The target is a phosphoglycerate/bisphosphoglycerate mutase from Alphaproteobacteria, or possibly one domain of it.

Target sequence: MTSQLPSILVIRHGETQWNVAGRLQGFRDTPLTVNGIRQALAVAVRLSSVLEELHGAGFWVSPLGRARQTASILADTWSVPFEDFVEEKGLSERSYGVWEGLSLEEVQRQLPDQFEANEADPWNYCMPGGESRTAFTDRVRAWLDGLDASRPHVVVTHSGSLRALRGIYTRASGDTILTYREPQTAAFLLSEGKETMLNPSSTLLRAMGCEGGGRTVAI

Starting minibinder, 88 residues: SLTLTEKAVEALNTAVEFYKELGKNPDFRANAEKFISFIKSGREVVKEMGEKGEELRRLVKVLARRLLKEMREAGLDSEELIEIINSD

Predicted starting complex, target first:
């Protein structure tokens, strides 16, 4: 019997104003920018041929508004009922607690002891009111382990949860996961223990009148 | 001079931007006809791009579907858009 990892198409939400400003969002919820809306449209177009091959897929979305906005745009473009997207709390972005609303530079300046504690143990440090990377990854793993393996899945989520899913699915080391970077328009097809990035081309983004290179916070 | 890629990007970006202005103009029919014209212009250039134009051909279909939906909500229809949607 072969390994029964389902195919998963994982999609990062479009740009928000806090993405532009380099601010940690976590559970705080800011809406998409106009550029973010156009990015979501470009992603929908890019992935339409991939979606045609994912017959009978389950659809999932983080309950955070920026992910729901992105999923709404995908659903409309693909003619999938938005109600088919099941809200899943396990796919929410990592909670950054008291760091939310701050840039990393502001965390370092205003909360230097916390910043140093996280640098010393990036996996297990838990900022006040937030989640350690370990606890965050564990809830993402729990969701993945509960998936129906007999069908593909489409997931609209965040930078942190996308990196966690990539790492878990491909059995990457913790050190490797910490190196992950991706554009704002990132989408990944996870299949047979491997990943393929499927972000829109620069040509498609230009045709949509948008930019694909949002900021990625490296924590 | 513009490359085929640059011409396709320009034509389709014009259609995308015009779509956002569609509901602001009281002459919806005239605006819809302009939108169809931009879509067709982009489609012709994208056809010449071959496999390199695959993403842009999908964009053409998305734009056509969105316009046809808006037209039908206004009581209008378009055989041109239907042909574009069902082509390729």
């Amino acid at each position: 019997m072969t390994s029964q990892l389902p195919s998963i198409l994982v999609i990062r939400h479009g740009e928000t104003q806090w993405n532009v400003a380099g601010r940690l969002q976590g559970f705080r919820d800011t809406p998409l920018t106009v550029n973010g809306i156009r990015q979501a449209l470009a992603v929908a177009v890019r992935l339409s041929s991939v979606l045609e091959e994912l017959h009978g897929a389950g659809f999932w979305v983080s309950p955070l508004g920026r992910a729901r906005q992105t999923a709404s745009i995908l659903a409309d473009t693909w003619s999938v009922p938005f109600e088919d997207f099941v809200e899943e709390k396990g796919l929410s972005e990592r909670s950054y607690g008291v760091w939310e609303g701050l840039s990393l530079e502001e965390v370092q300046r205003q909360l230097p002891d916390q910043f140093e504690a996280n640098e010393a143990d990036p996996w297990n440090y838990c900022m006040p009111g937030g989640e350690s990377r370990t606890a965050f990854t564990d809830r993402v793993r729990a969701w993945l382990d509960g998936l129906d393996a007999s069908r593909p899945h489409v997931v609209v989520t965040h930078s942190g949860s996308l990196r966690a899913l990539r790492g878990i699915y491909t059995r990457a080391s913790g050190d490797t996961i910490l190196t992950y970077r991706e554009p704002q328009t990132a989408a990944f097809l996870l299949s047979e223990g491997k990943e393929t990035m499927l972000n829109p081309s620069s040509t498609l983004l230009r045709a949509m009148g948008c930019e694909g290179g949002g900021r990625t916070v490296a924590i | 001079s513009l490359t085929l890629t640059e011409k396709a990007v320009e034509a389709l970006n014009t259609a995308v931007e015009f779509y956002k202005e569609l509901g602001k103009n009281p002459d919806f029919r005239a605006n819809a006809e302009k939108f169809i014209s931009f879509i067709k212009s982009g489609r012709e250039v994208v056809k010449e791009m071959g496999e390199k134009g695959e993403e842009l051909r999908r964009l053409v279909k998305v734009l056509a579907r969105r316009l046809l939906k808006e037209m039908r909500e206004a009581g209008l229809d378009s055989e041109e858009l239907i042909e574009i949607i069902n082509s390729d």

The site on the target is mostly helical. It combines hydrophobic Val45, Leu204, Ala207 and Met208 with polar Thr77, Ser201 and Thr203, and with charged Arg38, Arg46, Asp76 and Arg206.

All structures and outcomes here are computed, not measured, and real binding may differ. Each trial alters the current lead, the best design so far, and is compared with it. The first lead is the starting binder, which has no reliably predicted placement on the target.

## Trial 1

What do p.Val9Asp in binder helix 1 and p.Arg58Glu in helix 3 do?

Prediction: They are expected to hurt. Both make the binder more negative, but neither design docks convincingly, so contacts cannot explain the result. The start remains the current lead.

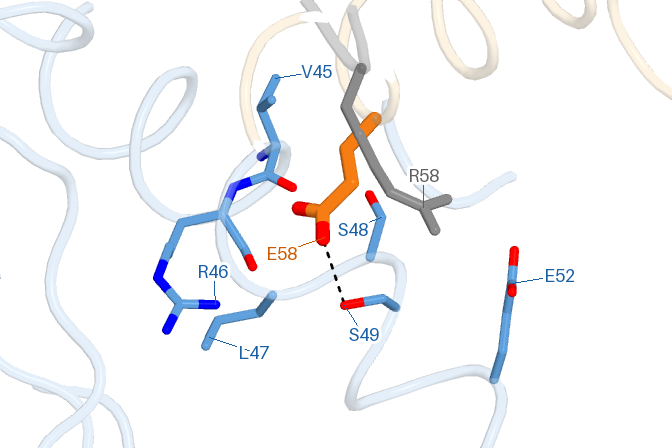
The p.Arg58Glu replacement, old side chain gray and new orange, with target residues including Val45, Ser48 and Glu52 in blue. The close-ups each come from a single predicted structure, whose polar contacts are dashed; a bond that most other predictions lack is treated as absent in the text.

## Trial 2

How does p.Lys20Arg in helix 1 fare with p.Leu56Pro in helix 3?

Prediction: The pair is computed to be unfavorable and is dropped. Placement stays uncertain. Arginine preserves the charge, while proline may disrupt its helix, though their effects are not separated.

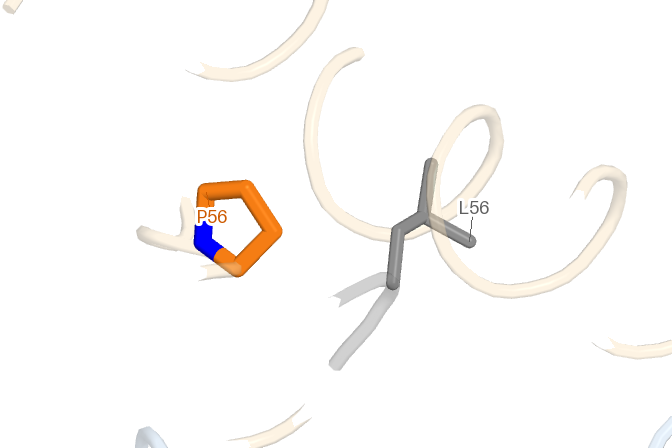
The p.Leu56Pro replacement, with the old binder overlaid on the new pose and no target residue near enough to draw.

## Trial 3

What if p.Lys20Arg comes with p.Arg66Glu in helix 3?

Prediction: This variant is expected to be a weaker binder, so the start is kept. The charge at position 66 reverses, but there is no dependable interface to interpret.

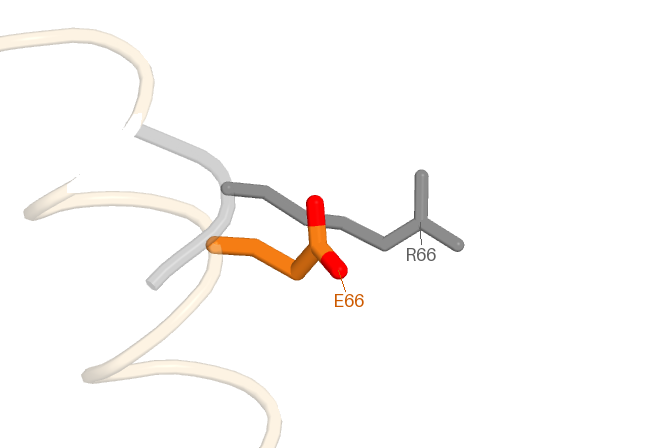
The p.Arg66Glu replacement, with the old binder overlaid on the new pose and no target residue within drawing range.

## Trial 4

What follows from p.Thr5Glu in helix 1 together with p.Arg58Thr?

Prediction: They are predicted to improve binding greatly, and the variant becomes the current lead. The binder now has a well-defined placement. Its Glu5 forms a salt bridge with target Arg206 and both rests against and hydrogen-bonds to target Thr203. Its Thr58 sits against target Val45. An acid plausibly complements the arginine, and threonine's methyl group suits valine, but neither replacement can be credited alone.

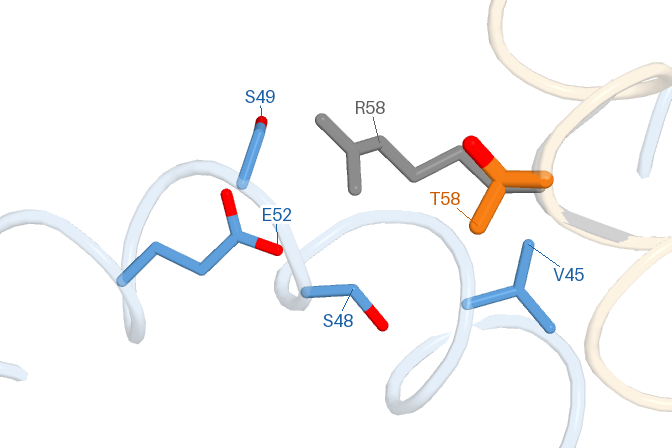
The p.Arg58Thr replacement beside target Val45, Ser48, Ser49 and Glu52.

## Trial 5

What happens with p.Glu5Val and p.Lys20Gln?

Prediction: The predicted effect is strongly negative, and neither is kept. Binder Val5 only grazes target Thr203, losing the hydrogen bond and the bridge to Arg206. Binder Gln20 hydrogen-bonds to target Arg38, where lysine puts like charges together, but binder Glu17 loses its bridge to that arginine. The losses probably outweigh the relief.

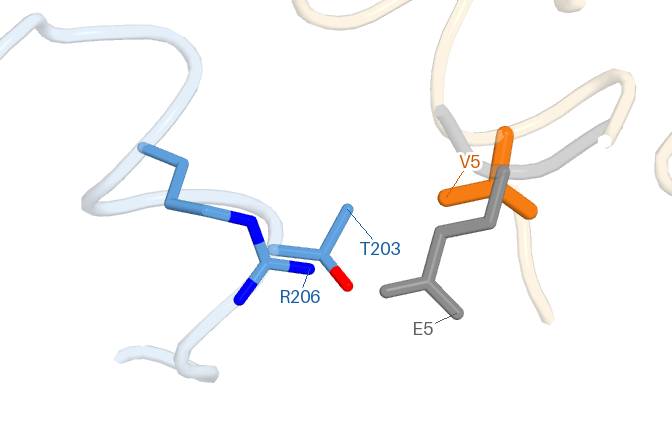
The p.Glu5Val replacement beside target Thr203 and Arg206.

## Trial 6

How do p.Asn13Lys in helix 1 and p.Thr58Glu affect the design?

Prediction: They are predicted to impair binding and are set aside. Binder Asn13 nestles against target Ala207 and hydrogen-bonds to its backbone, whereas lysine merely brushes that region. Binder Glu58 loses threonine's close fit with target Val45, and binder Arg66 loses its hydrogen bond to target Thr77. Both helices appear to fit more loosely.

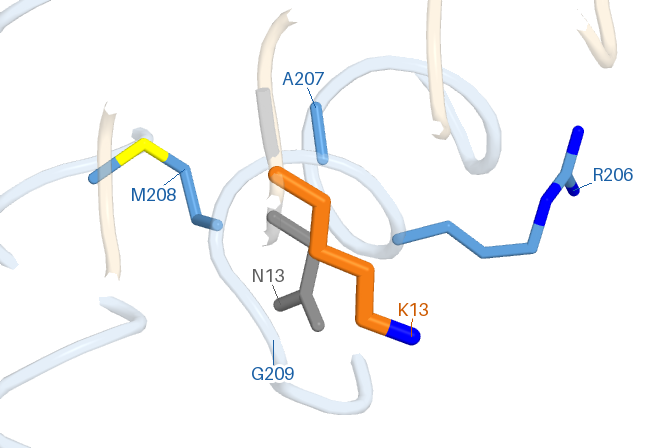
The p.Asn13Lys replacement near target Arg206, Ala207, Met208 and Gly209.

## Trial 7

What comes of p.Val9Tyr with p.Arg66Ser?

Prediction: They are expected to hurt badly, and the current lead stands. In the lead, Val9 lies against target Arg206, while Arg66 bridges to target Asp76 and hydrogen-bonds to Thr77. The variant cannot be placed reliably. Tyrosine may be too bulky, and short, neutral serine cannot supply the salt bridge.

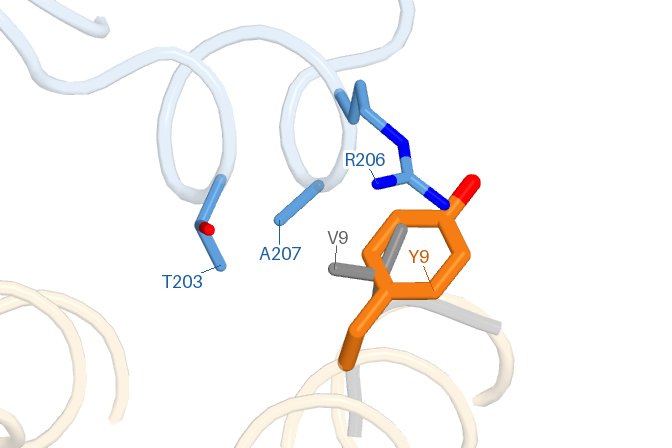
The p.Val9Tyr replacement near target Thr203, Arg206 and Ala207.

## Trial 8

What does p.Leu56Asn do alone?

Prediction: It is computed to be highly unfavorable, so leucine stays. Binder Leu56 fits against target Thr203 and Leu204, and with asparagine the whole placement becomes uncertain. The side chains are broadly similar in shape, which suggests that hydrophobic character matters here.

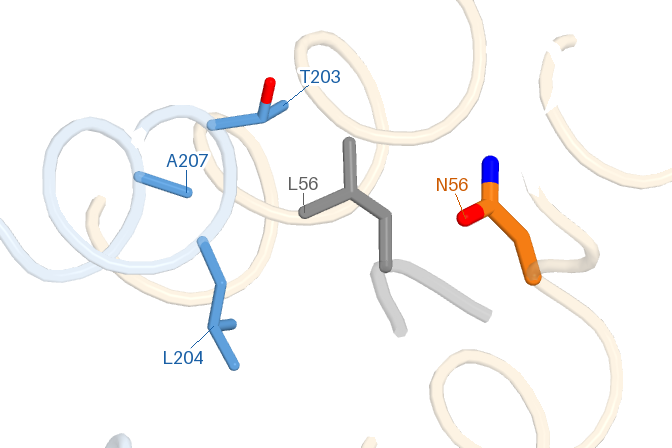
The p.Leu56Asn variant overlaid on the earlier pose, with target Thr203, Leu204 and Ala207.

## Trial 9

What is the effect of p.Arg66Lys?

Prediction: It is expected to help, and it joins the current lead. Lysine keeps the salt bridge to target Asp76, although the hydrogen bond to target Thr77 is absent in this model. The retained charge may explain why lysine is tolerated, but the contacts do not explain the gain.

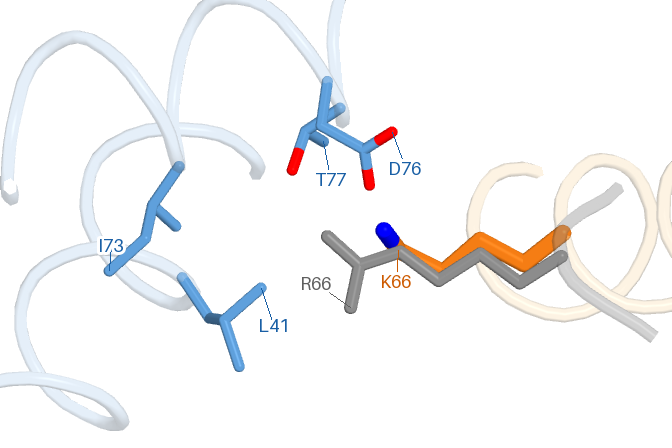
The p.Arg66Lys replacement among target Leu41, Ile73, Asp76 and Thr77.

## Trial 10

How does p.Asn13Glu fare by itself?

Prediction: The variant is expected to be a much weaker binder and is discarded. Glutamate still lies against target Ala207 but loses the backbone hydrogen bond. Asparagine's amide can donate such a bond, while the longer, charged glutamate cannot, a likely reason for the drop.

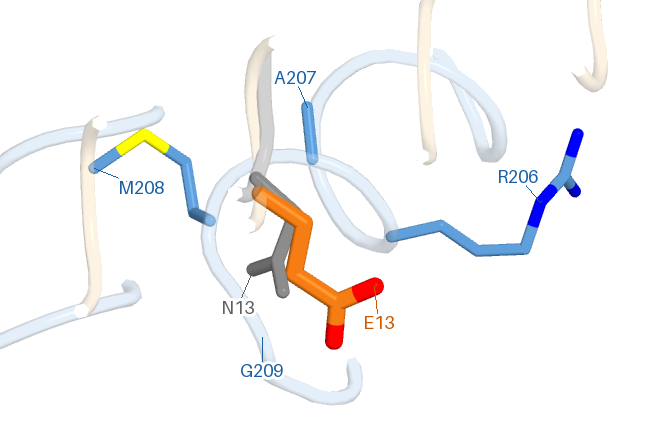
The p.Asn13Glu replacement near target Arg206, Ala207, Met208 and Gly209.

## Trial 11

What about p.Lys20Glu with p.Phe38Tyr in binder helix 2?

Prediction: The predicted effect is roughly neutral, leaving the current lead unchanged. Binder Glu20 turns a like-charge encounter with target Arg38 into a salt bridge. The binder's own position 38 makes no lasting target contact with either ring. The contacts do not show why the new bridge brings no net gain.

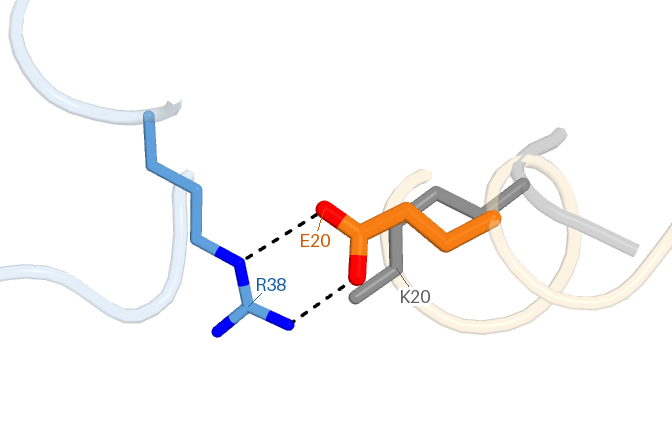
The p.Lys20Glu replacement beside target Arg38.

## Trial 12

What happens when p.Asn13Glu accompanies p.Val16Lys in helix 1?

Prediction: The pair is predicted to impair binding severely and is not kept. No trustworthy placement remains. In the current lead, Asn13 bonds to target Ala207 and Val16 leans on target Met208. Glu13 is already costly alone, and charged lysine may suit the methionine poorly.

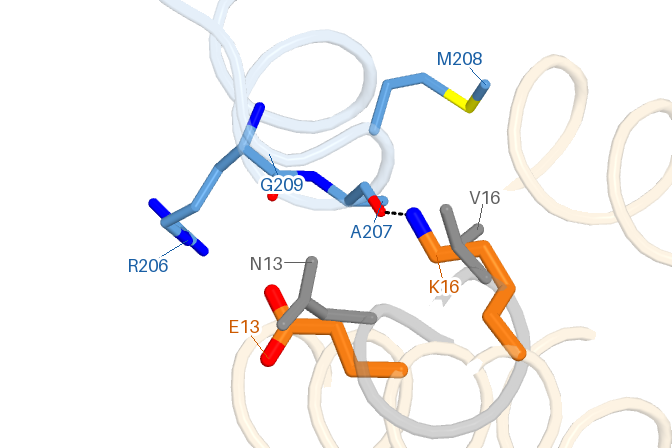
The p.Asn13Glu and p.Val16Lys replacements near target Arg206, Ala207, Met208 and Gly209.

## Trial 13

And if p.Asn13Glu is paired with p.Thr58Ile?

Prediction: The combination is computed to be very unfavorable, so the current lead holds. Binder Ile58 meets target Val45 as threonine does, but binder Glu13 loses the backbone bond and only skims target Arg206, Ala207 and Gly209. Given trial 10, position 13 is the likelier cause.

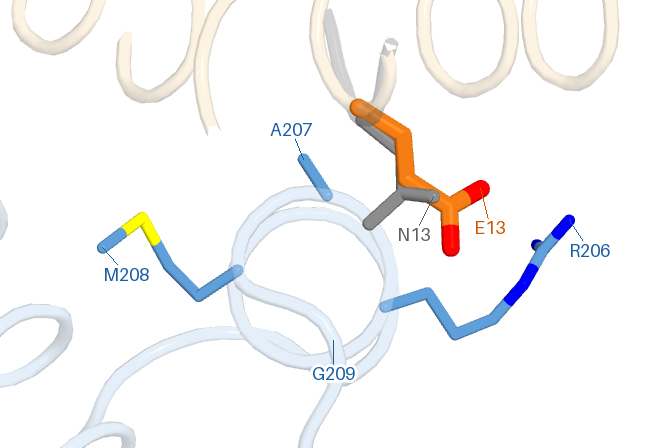
The p.Asn13Glu replacement with the target stretch from Arg206 to Gly209.

## Trial 14

What does p.Lys20Glu do alongside p.Phe35Thr in helix 2?

Prediction: The predicted effect is positive, and both enter the current lead. Binder Glu20 again replaces a like-charge pairing with a bridge to target Arg38. Meanwhile, binder Glu17 gives up its bridge to that arginine, and binder Glu55 loses its packing against target Ser201. Position 35 has no persistent target contact before or after. The contrast with trial 11 suggests that the helix 2 replacements matter, though the contacts do not reveal how.

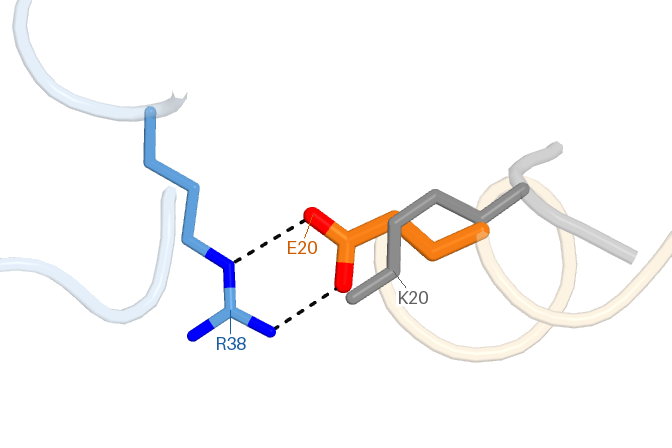
The p.Lys20Glu replacement with target Arg38.

## Trial 15

How do p.Leu56His and p.Thr58Gln fare?

Prediction: They are expected to hurt greatly and are dropped. The binder no longer docks convincingly. These polar side chains may be poor substitutes where binder Leu56 meets target Thr203 and Leu204, and where binder Thr58 meets target Val45.

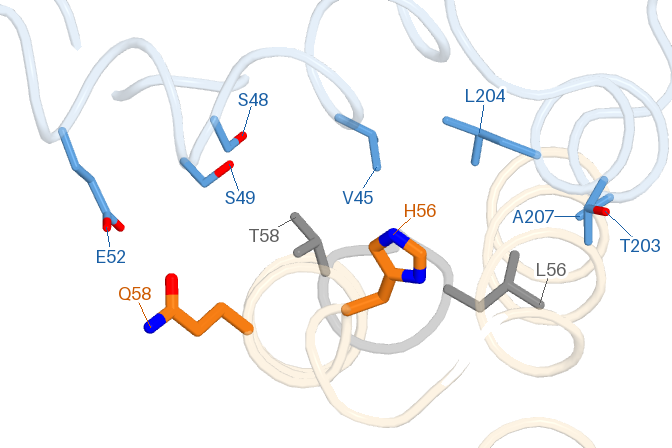
The p.Leu56His and p.Thr58Gln variant overlaid on the earlier pose, with target residues including Val45, Thr203 and Leu204.

## Trial 16

What results from p.Glu5Trp with p.Val16Lys?

Prediction: This is expected to be a far weaker binder, and the current lead is retained. Placement becomes uncertain. Tryptophan cannot reproduce glutamate's bridge to target Arg206, and lysine adds charge where valine meets target Met208. Either or both could be responsible.

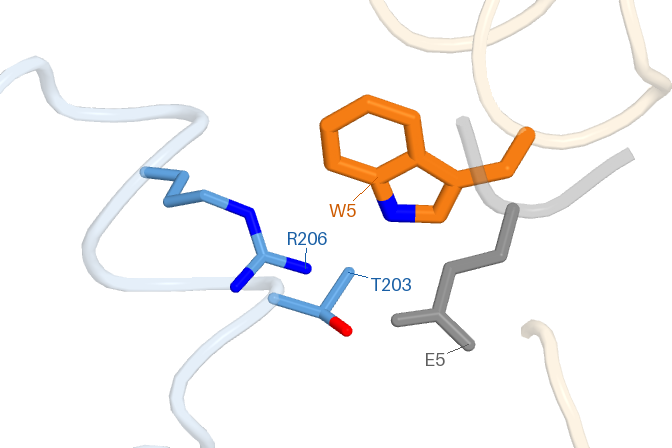
The p.Glu5Trp replacement beside target Thr203 and Arg206.

## The overall best

The design from trial 14 ranks highest, with a confidently modelled interface and far better predicted binding than the start. It carries p.Thr5Glu, p.Lys20Glu, p.Phe35Thr, p.Arg58Thr and p.Arg66Lys.

Final sequence: SLTLEEKAVEALNTAVEFYEELGKNPDFRANAEKTISFIKSGREVVKEMGEKGEELRTLVKVLARKLLKEMREAGLDSEELIEIINSD

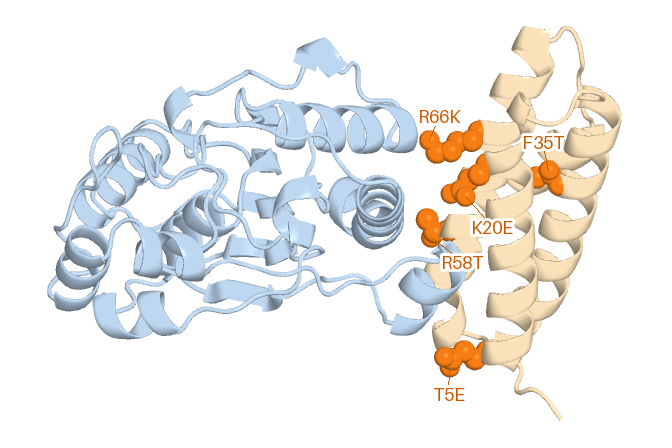
The whole final complex, target pale blue and binder pale orange, with side chains that differ from the start as orange spheres.

What does this target want from a binder?

Along binder helix 1, the predictions favor glutamates at positions 5 and 20, facing target Arg206 and Arg38, though neither is tested alone. Between them, compact hydrophobic Val9 and Val16 meet target Arg206 and Met208, and Asn13 offers a neutral amide to the backbone of target Ala207.

Along helix 3, they favor hydrophobic Leu56 against target Thr203 and Leu204, small Thr58 against target Val45, and a positive charge at position 66, preferably lysine. In the final model, Lys66 bridges to target Asp76 and also hydrogen-bonds to Thr77. Other binder residues contribute contacts but are never varied: Leu59 and Val62 cover the patch around target Val45, Glu55 engages target Arg46 and Ser201, and Lys69 pairs with target Asp76.

The predictions argue most directly against glutamate at binder position 13 and polar asparagine at 56. Paired replacements also caution against removing the charges at 5 and 66, putting aspartate or tyrosine at 9 or lysine at 13 or 16, and using proline or histidine at 56 or long polar side chains at 58.